# Nanobody substitutions against a Rieske domain-containing protein

Target, a Rieske domain-containing protein from Pseudomonadota: MAWIKVCPADALTASTFRVVENDDGDEILVARVGDEIYAVANECSHDRRGFEGGCIEDGQIVCPRHGARFCLKTGEVKAPPAYVDIEVYPVRIEDQWIEVEEEPL

Starting nanobody (VHH): EVQLVESGGGLVQPGGSLRLSCAASGFPISSSRMHWVRQAPGKGLEWIGRISRKGNTAYAPSLKSLVTISRDNSKNTLYLQMNSLRAEDTATYYCVRVVRGSIRRASRHWGQGTTVTVSS

Predicted starting complex, target first:
């Protein structure tokens, strides 16, 4: 599968995230939680908009508009108004870069 | 309603070339990311490459110099050009449509396959 370079591993600080696009324009949110890096679809399943302006709490991405929550590890919806899980993407560190695969699990 | 039909397989000699076709119906071929995969006898599925909705290609590193994926949107057809064929390229070749999600999941958007045999 094709891999997308996100950033150097040390550039993604704790409790922050970045958004990248695959070749077809699907947006992927890549987040650091403690020592772990997770990647999920950058699309709140409630309104289909991205998580920009949101925050990370308790390993969950919190939608800034209405407070929907998704587990970053599993994509599982954790709080309304969303009711549908979001996709999870494979992540790796290759040559000191965080990379994400273009297609979800 | 959605169908993918592979064709162009057959017997070829080592060092030969072959172009496989994947005729799509029920959707415009440019609306989906399209993949080629293969399965050699007694082995698992091997990803060959993909063409994005925009027409950009990516390939498995081991096959990059040997294969080319293209499509003709007016004929709604995906192609796989294979060159310098070797016995290890003997496999059933499938095209796969990815609408949402990943090729990793089972999907009814697979063709039935076309078989290539490379033999001296």

The site was acidic and consisted mostly of loops. It included target D23, D24 and D26, the stretch from V84 to E87, and both ends of the target chain, M1 and A2 at one and E102 to L105 at the other. Positions are numbered sequentially along each chain, without an antibody numbering scheme.

Every structure and every verdict on binding came from computation, and none was measured. Each round compared a variant with the reference, meaning the best design up to that point.

## Round 1: S52->R + R53->Y

When S52->R + R53->Y was modeled, the complex was strongly destabilized. In the binder's CDR2, S52 had hydrogen-bonded to target D23, and R53 had formed salt bridges with target D24 and D26. The variant could not be placed reliably. Tyrosine cannot supply those bridges, and arginine may have been too large for the serine's place. The starting design remained the reference.

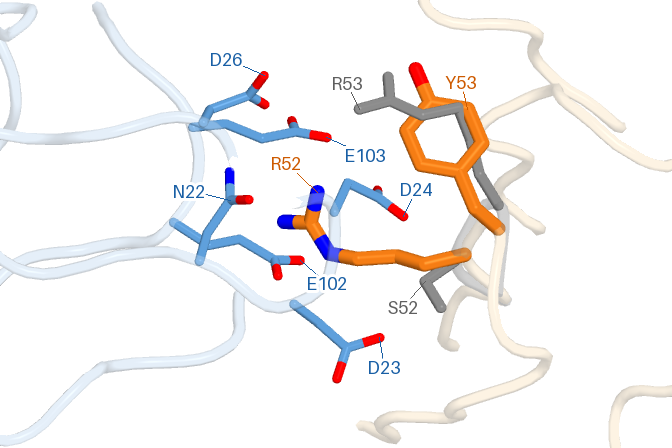
S52->R + R53->Y laid onto the earlier pose near target D23, D24 and D26, with old side chains gray, new ones orange and target residues blue. Dashes in these pictures mark polar contacts in a single prediction; only those that persist from model to model count as bonds in the text.

## Round 2: R33->N + V98->F

For R33->N + V98->F, the direction of predicted binding was sharply downward. Binder R33 in CDR1 had paired with target D24, D26, E102 and E103, while binder V98 only grazed target E103. No dependable pose emerged, and the pair was dropped. A short, neutral asparagine probably could not link the two acidic stretches, although crowding by phenylalanine may also have contributed.

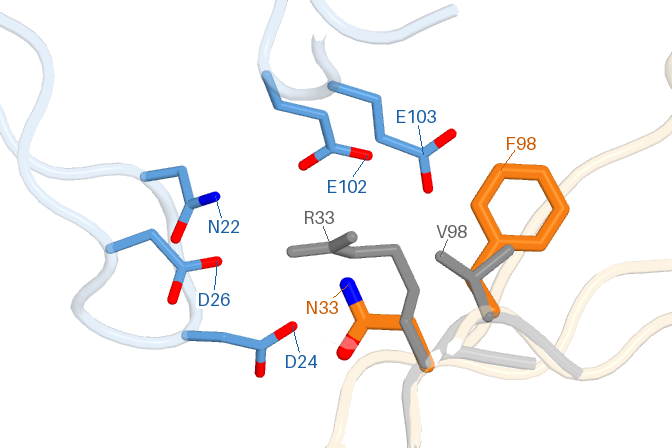
R33->N + V98->F laid onto the earlier pose near target D24, D26, E102 and E103.

## Round 3: V98->K + I103->H

Modeling suggested that V98->K + I103->H greatly loosened binding relative to the reference, which stayed in place. Binder I103 had rested against target M1 and hydrogen-bonded through its backbone to target E103. The variant's position was uncertain. Offering a lysine near target E103 was not enough, perhaps because it lacked room or because histidine suited the methionine poorly.

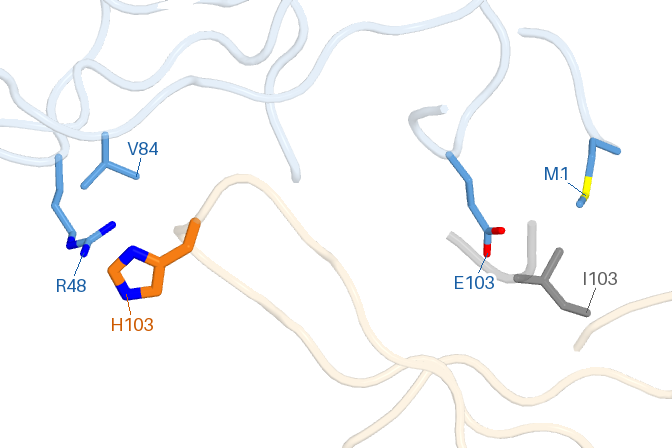
I103->H laid onto the earlier pose near target M1 and E103.

## Round 4: R104->Y + R105->G

With R104->Y + R105->G, the modeled complex was much less stable. Binder R104 had formed a salt bridge with target E101, and both arginines had lain against target L105 and hydrogen-bonded to the backbone of the target's tail. The variant had no trustworthy pose and was set aside. Removing two positive charges beside an acidic surface was a plausible cause.

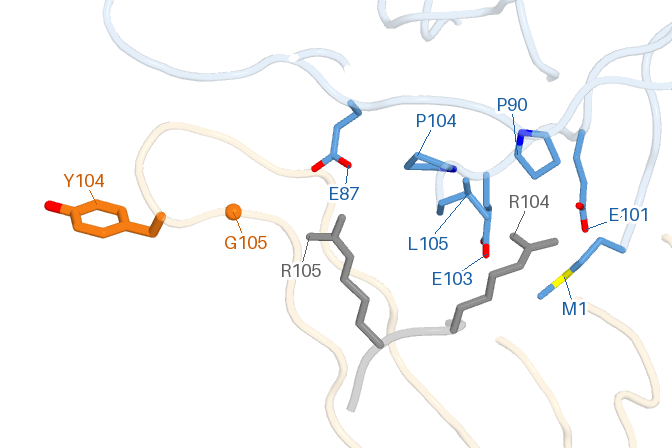
R104->Y + R105->G laid onto the earlier pose near target E101, P104 and L105.

## Round 5: S52->D + R100->E

S52->D + R100->E sent predicted binding steeply downward and was not kept. Binder R100 had sat close to the like-charged target R48, so reversing its charge might have eased a repulsion. However, aspartate at binder position 52 would have faced target D23, and both substitutions added negative charge against an acidic site. With no reliable pose, the two effects could not be weighed.

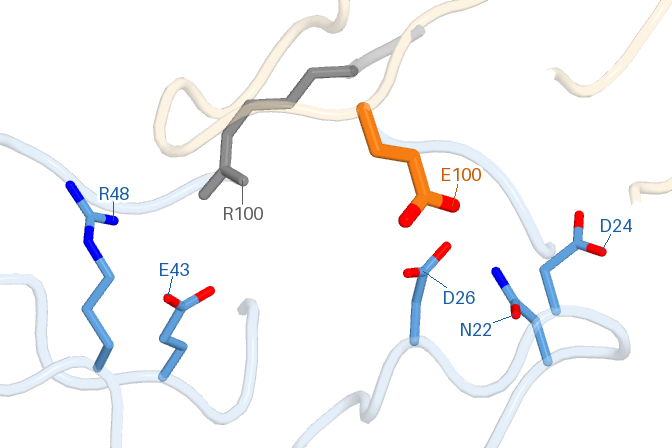
R100->E laid onto the earlier pose near target D26, E43 and R48.

## Round 6: N56->V + I103->F

The model indicated far looser binding for N56->V + I103->F than for the reference. Binder N56 had hydrogen-bonded to target D23, which a valine side chain cannot do. Phenylalanine kept binder position 103 hydrophobic but changed the shape offered to target M1. Either could have explained why the variant found no convincing placement, and neither was retained.

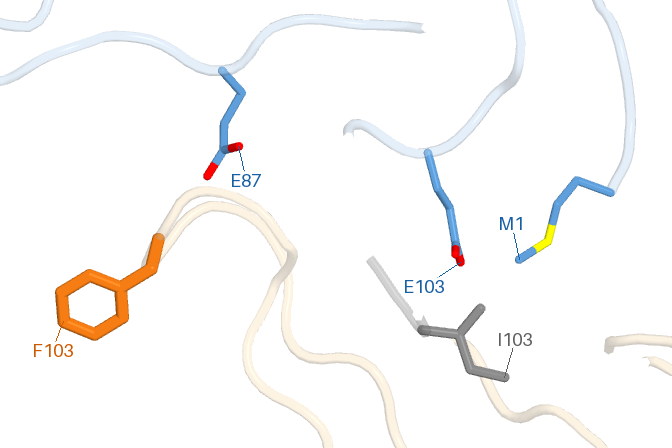
I103->F laid onto the earlier pose near target M1, E87 and E103.

## Round 7: H35->M + G101->N

When H35->M + G101->N was modeled, the complex was severely destabilized. Binder H35 had hydrogen-bonded to target E103, and binder G101 had lightly touched target E87, E103 and P104. The new contacts could not be assigned with confidence. Methionine presumably forfeited the hydrogen bond, while asparagine may have restricted the CDR3 backbone. The starting design was still the reference.

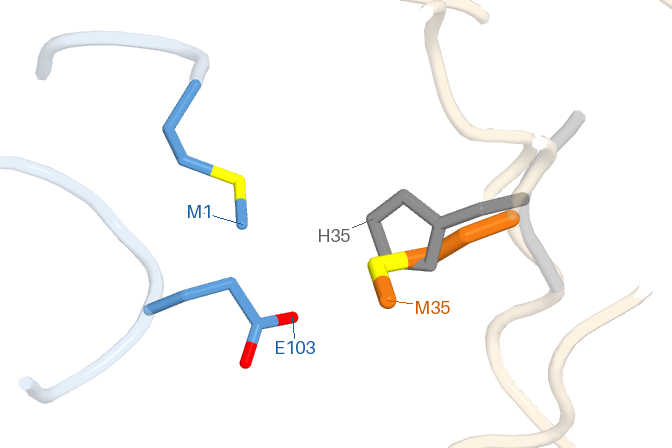
H35->M shown with target M1 and E103.

## Round 8: R100->K + G101->D

For R100->K + G101->D, the direction of predicted binding was upward, and the variant became the reference. Where binder R100 had been near target R48, K100 formed a salt bridge with target E43. Binder D101 made no consistent contact.

The pose also shifted. Binder R33, H35 and W47 gained packing against target E102, E103 and A2, respectively. Binder R53 lost a hydrogen bond to the target D24 backbone, and binder K54 and S102 lost packing against target D23 and E103, respectively. Trading a repulsion for an attraction may have driven the gain, but neither substitution was tested alone.

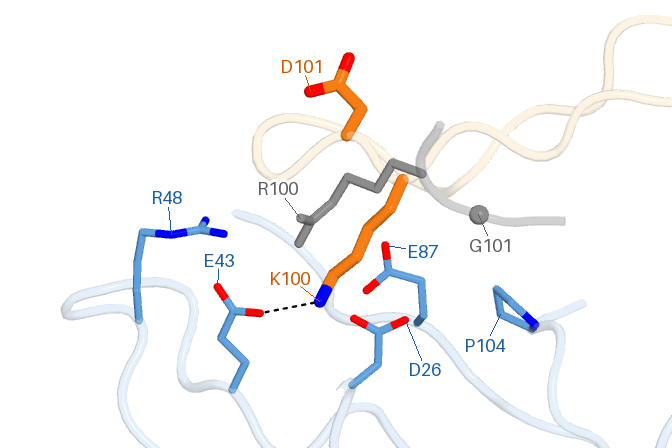
R100->K + G101->D shown with target D26, E43, R48 and E87.

## Round 9: D101->G + R104->G

The modeled complex suggested that D101->G + R104->G tightened binding, and both substitutions were carried forward. In the shifted reference, binder D101 had lacked a steady partner and binder R104 had only brushed target E87. The restored G101 now hydrogen-bonded through its backbone to target E87, and G104 made a backbone-to-backbone hydrogen bond with target D85.

Binder A106 gained packing against target P104, while binder R105 lost a salt bridge with target D85. The small, flexible glycines probably let the CDR3 main chain approach this target loop.

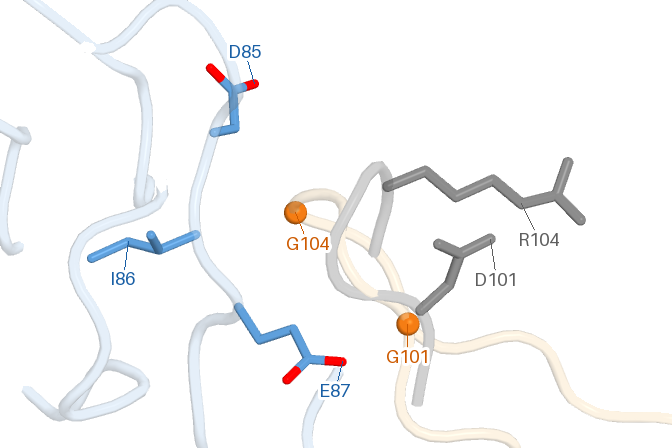
D101->G + R104->G near target D85, I86 and E87, with the old binder laid onto the new pose.

## Round 10: R33->H + K100->H

Modeling R33->H + K100->H left the complex greatly destabilized, so the round 9 design remained the reference. Binder R33 had bridged to target D24, D26 and E103, and binder K100 to target D26 and E43. The variant's pose was unreliable. Histidine is shorter than either residue and mostly uncharged at neutral pH, so it probably could not sustain these pairings.

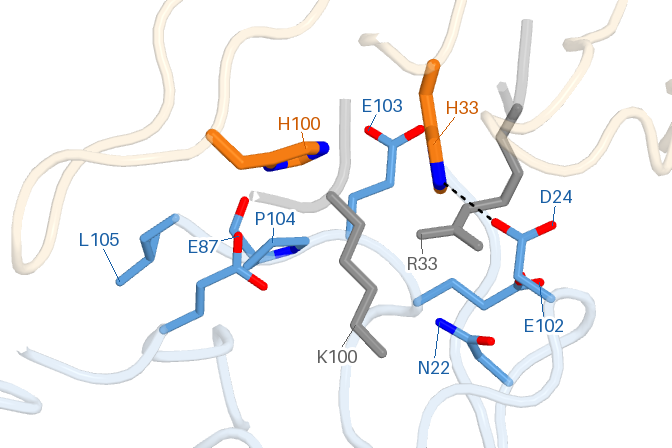
R33->H + K100->H shown with target D24, E87, E102 and E103.

## Round 11: N56->K + G104->Y

With N56->K + G104->Y, predicted binding moved far downward, and the pair was discarded. The reference had hydrogen bonds from binder N56 to target D23 and between the backbones of binder G104 and target D85. No clear arrangement replaced them. Lysine may have matched the aspartate in charge but not in geometry, or tyrosine may have blocked the close backbone approach.

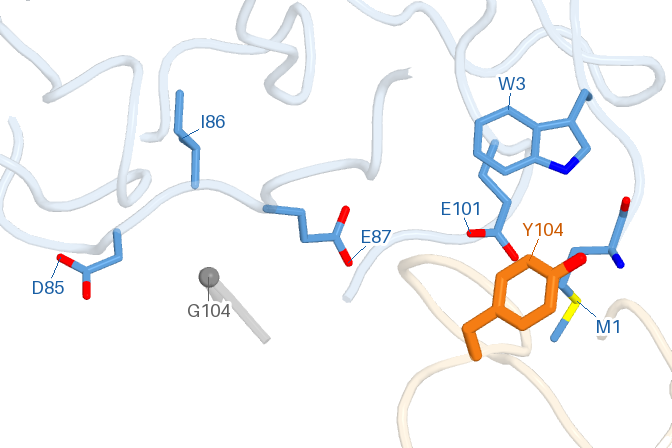
G104->Y laid onto the earlier pose near target D85, I86 and E87.

## Round 12: N56->V + G104->R

Against the reference, N56->V + G104->R was predicted to loosen binding greatly and was not adopted. It altered the same partners of target D23 and D85, and again the binder could not be positioned with confidence. Arginine at binder position 104 had allowed a defined pose in earlier designs, which cast suspicion on the loss of N56 without isolating it.

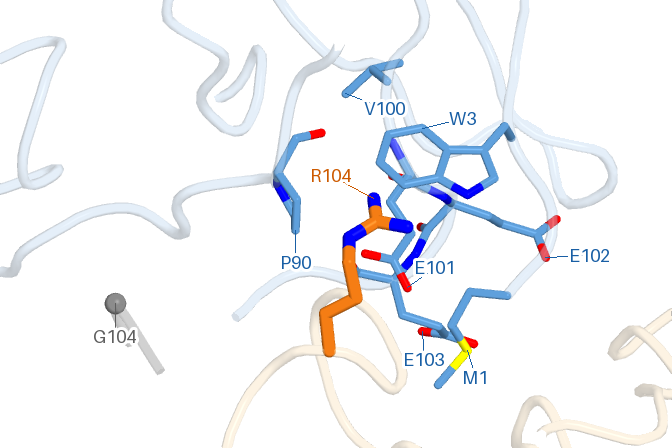
G104->R laid onto the earlier pose near target M1, W3, E101 and E103.

## Round 13: R33->S + R53->W

When R33->S + R53->W was modeled, the complex lost much of its stability, and the reference stood. Both binder arginines had formed salt bridges with target D24 and D26, and R33 had also reached target E103. The variant yielded no credible pose. Neither serine nor tryptophan carries a charge, so the acidic patch probably lost its main partners.

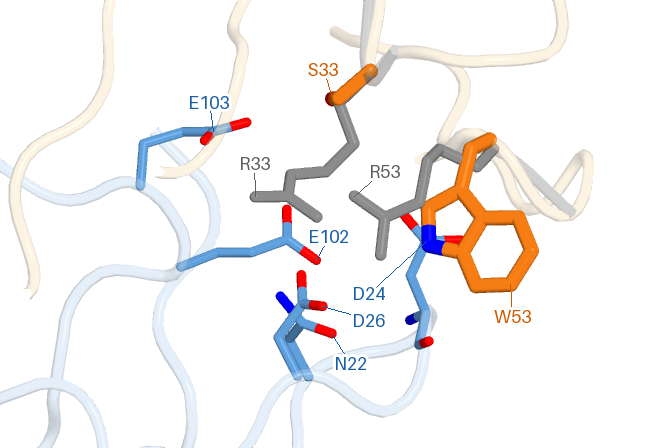
R33->S + R53->W laid onto the earlier pose near target D24, D26 and E103.

## Round 14: G101->R + I103->K

For G101->R + I103->K, the direction of predicted binding was downward, and neither was kept. The backbone hydrogen bond from binder G101 to target E87 disappeared, and R101 found no lasting partner. Binder I103 had skimmed target V84 and D85, whereas K103 skimmed only V84. Extra positive charge apparently offered little when it formed no salt bridge.

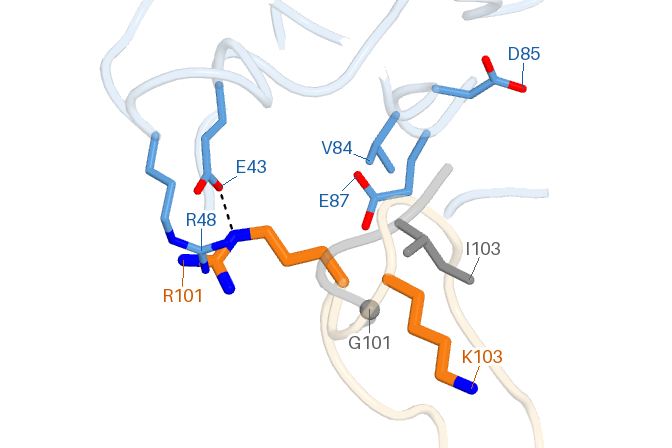
G101->R + I103->K shown with target V84, D85 and E87.

## Round 15: K100->R + S102->T

The modeled complex suggested that K100->R + S102->T tightened binding, making this variant the reference. Binder K100 had paired with target D26 and E43. R100 kept the bridge to target D26, exchanged E43 for E87, and also packed against E87. Binder position 102 made only glancing contact with target V84, before and after.

Arginine's broad charged group may have suited the rearranged CDR3 better than it had the starting pose, where it sat near target R48. An effect of threonine on loop shape could not be excluded.

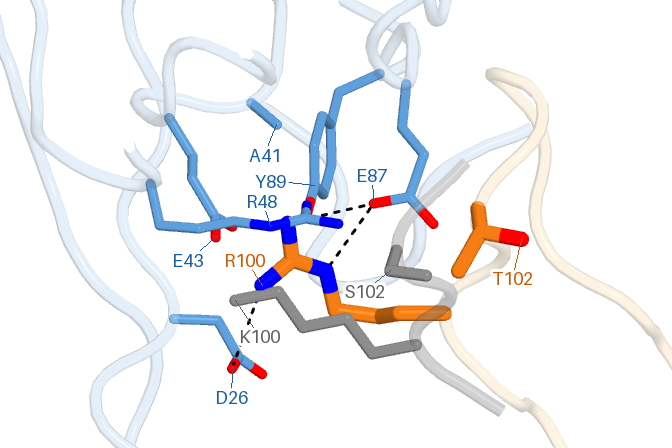
K100->R + S102->T shown with target D26, E43 and E87.

## Round 16: A106->V + R108->Y

When A106->V + R108->Y was modeled, the complex was destabilized, and the round 15 design was retained. Binder V106 preserved the packing against target P104 and added packing and a backbone hydrogen bond with target E87. Binder Y108, like R108, hydrogen-bonded to the target P104 backbone.

Elsewhere, binder R105 gained a salt bridge to target E87 as binder R100 lost its own. Binder R53 traded its bridge to target D26 for a hydrogen bond to the target D24 backbone, and binder K54 lost packing against D24. These losses may have outweighed the gains.

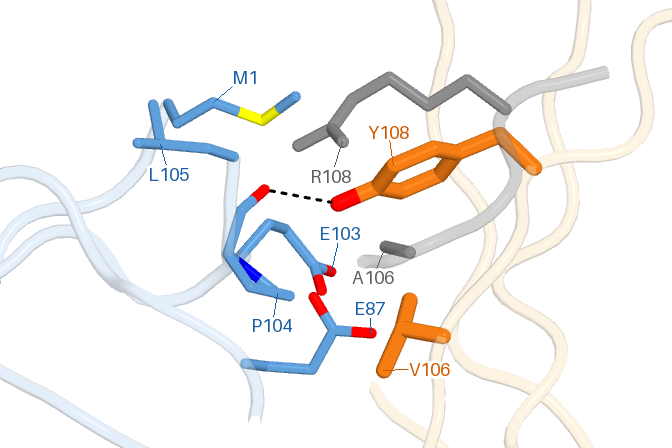
A106->V + R108->Y shown with target E87, E103 and P104.

## Round 17: R33->Q + G104->E

R33->Q + G104->E took predicted binding sharply downward and was dropped. Binder R33 had paired with target D23, D24, E102 and E103, while binder G104 had lain lightly against target D85, I86 and E87. The variant had no well-defined pose. Removing a positive charge from one acidic patch and adding a negative charge beside another could each have been costly.

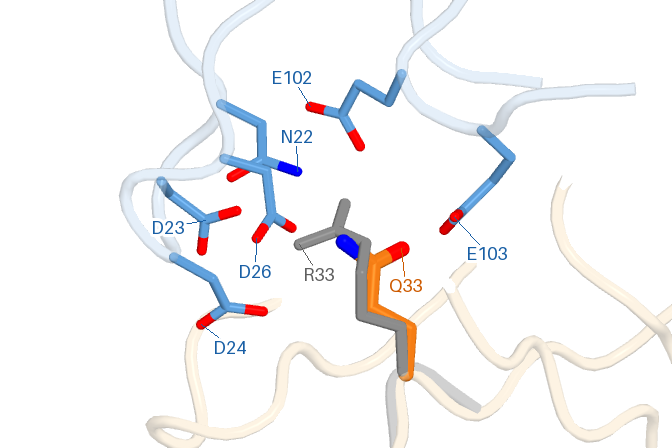
R33->Q laid onto the earlier pose near target D23, D24, E102 and E103.

## Round 18: I103->V + A106->V

Modeling suggested that I103->V + A106->V loosened binding, leaving the reference unchanged. Binder position 103 went from faint contact with target V84 and D85 to packing against target E43 and S45. Binder V106 still met target P104, and binder R108 gained a salt bridge with target E103. These contacts did not explain the decline.

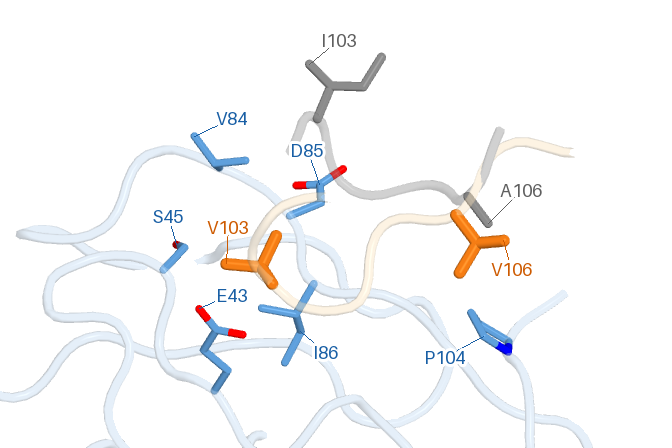
I103->V + A106->V near target E43, S45 and P104, with the old binder laid onto the new pose.

## The design carrying S102->T + R104->G

The best design overall was the round 15 variant: EVQLVESGGGLVQPGGSLRLSCAASGFPISSSRMHWVRQAPGKGLEWIGRISRKGNTAYAPSLKSLVTISRDNSKNTLYLQMNSLRAEDTATYYCVRVVRGTIGRASRHWGQGTTVTVSS

It had a confidently modeled interface and was predicted to bind far better than the start. Because binder positions 100 and 101 had returned to their starting residues, it differed only by S102->T + R104->G.

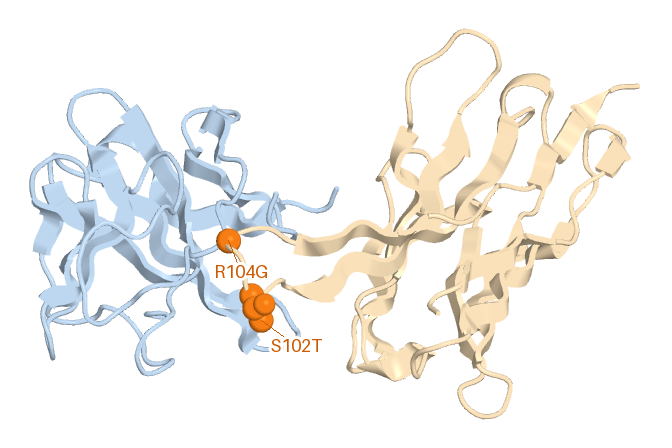
The whole final complex, with the target pale blue, the binder pale orange and the side chains that differ from the start as orange spheres.

## What the predictions favored

The predictions favored positive side chains placed where they could pair with the target's acids. Binder R33 linked target D23 and D24 to E102 and E103, supported by binder R50 at target D23 and E102 and binder R53 at target D24 and D26. At binder position 100, both lysine and arginine found acidic partners, and the best design used arginine against target D26 and E87.

Around these charges, the favored interface used compact polar residues for hydrogen bonds: binder S52 and N56 to target D23, and binder H35 to target E103. Binder W47 covered target M1 and A2, and binder V98 lay against target E103. In CDR3, the models preferred glycine at 101 and 104, beside target D85 to E87. They also preferred the design with alanine at 106, against target P104, to both variants with valine there.

Substitutions came in pairs, so preferences at single positions remained inferences. The predictions argued against replacing binder R33, R53 or N56, putting a bulky or acidic residue at 104, and adding positive charge where it had no acidic partner to pair with.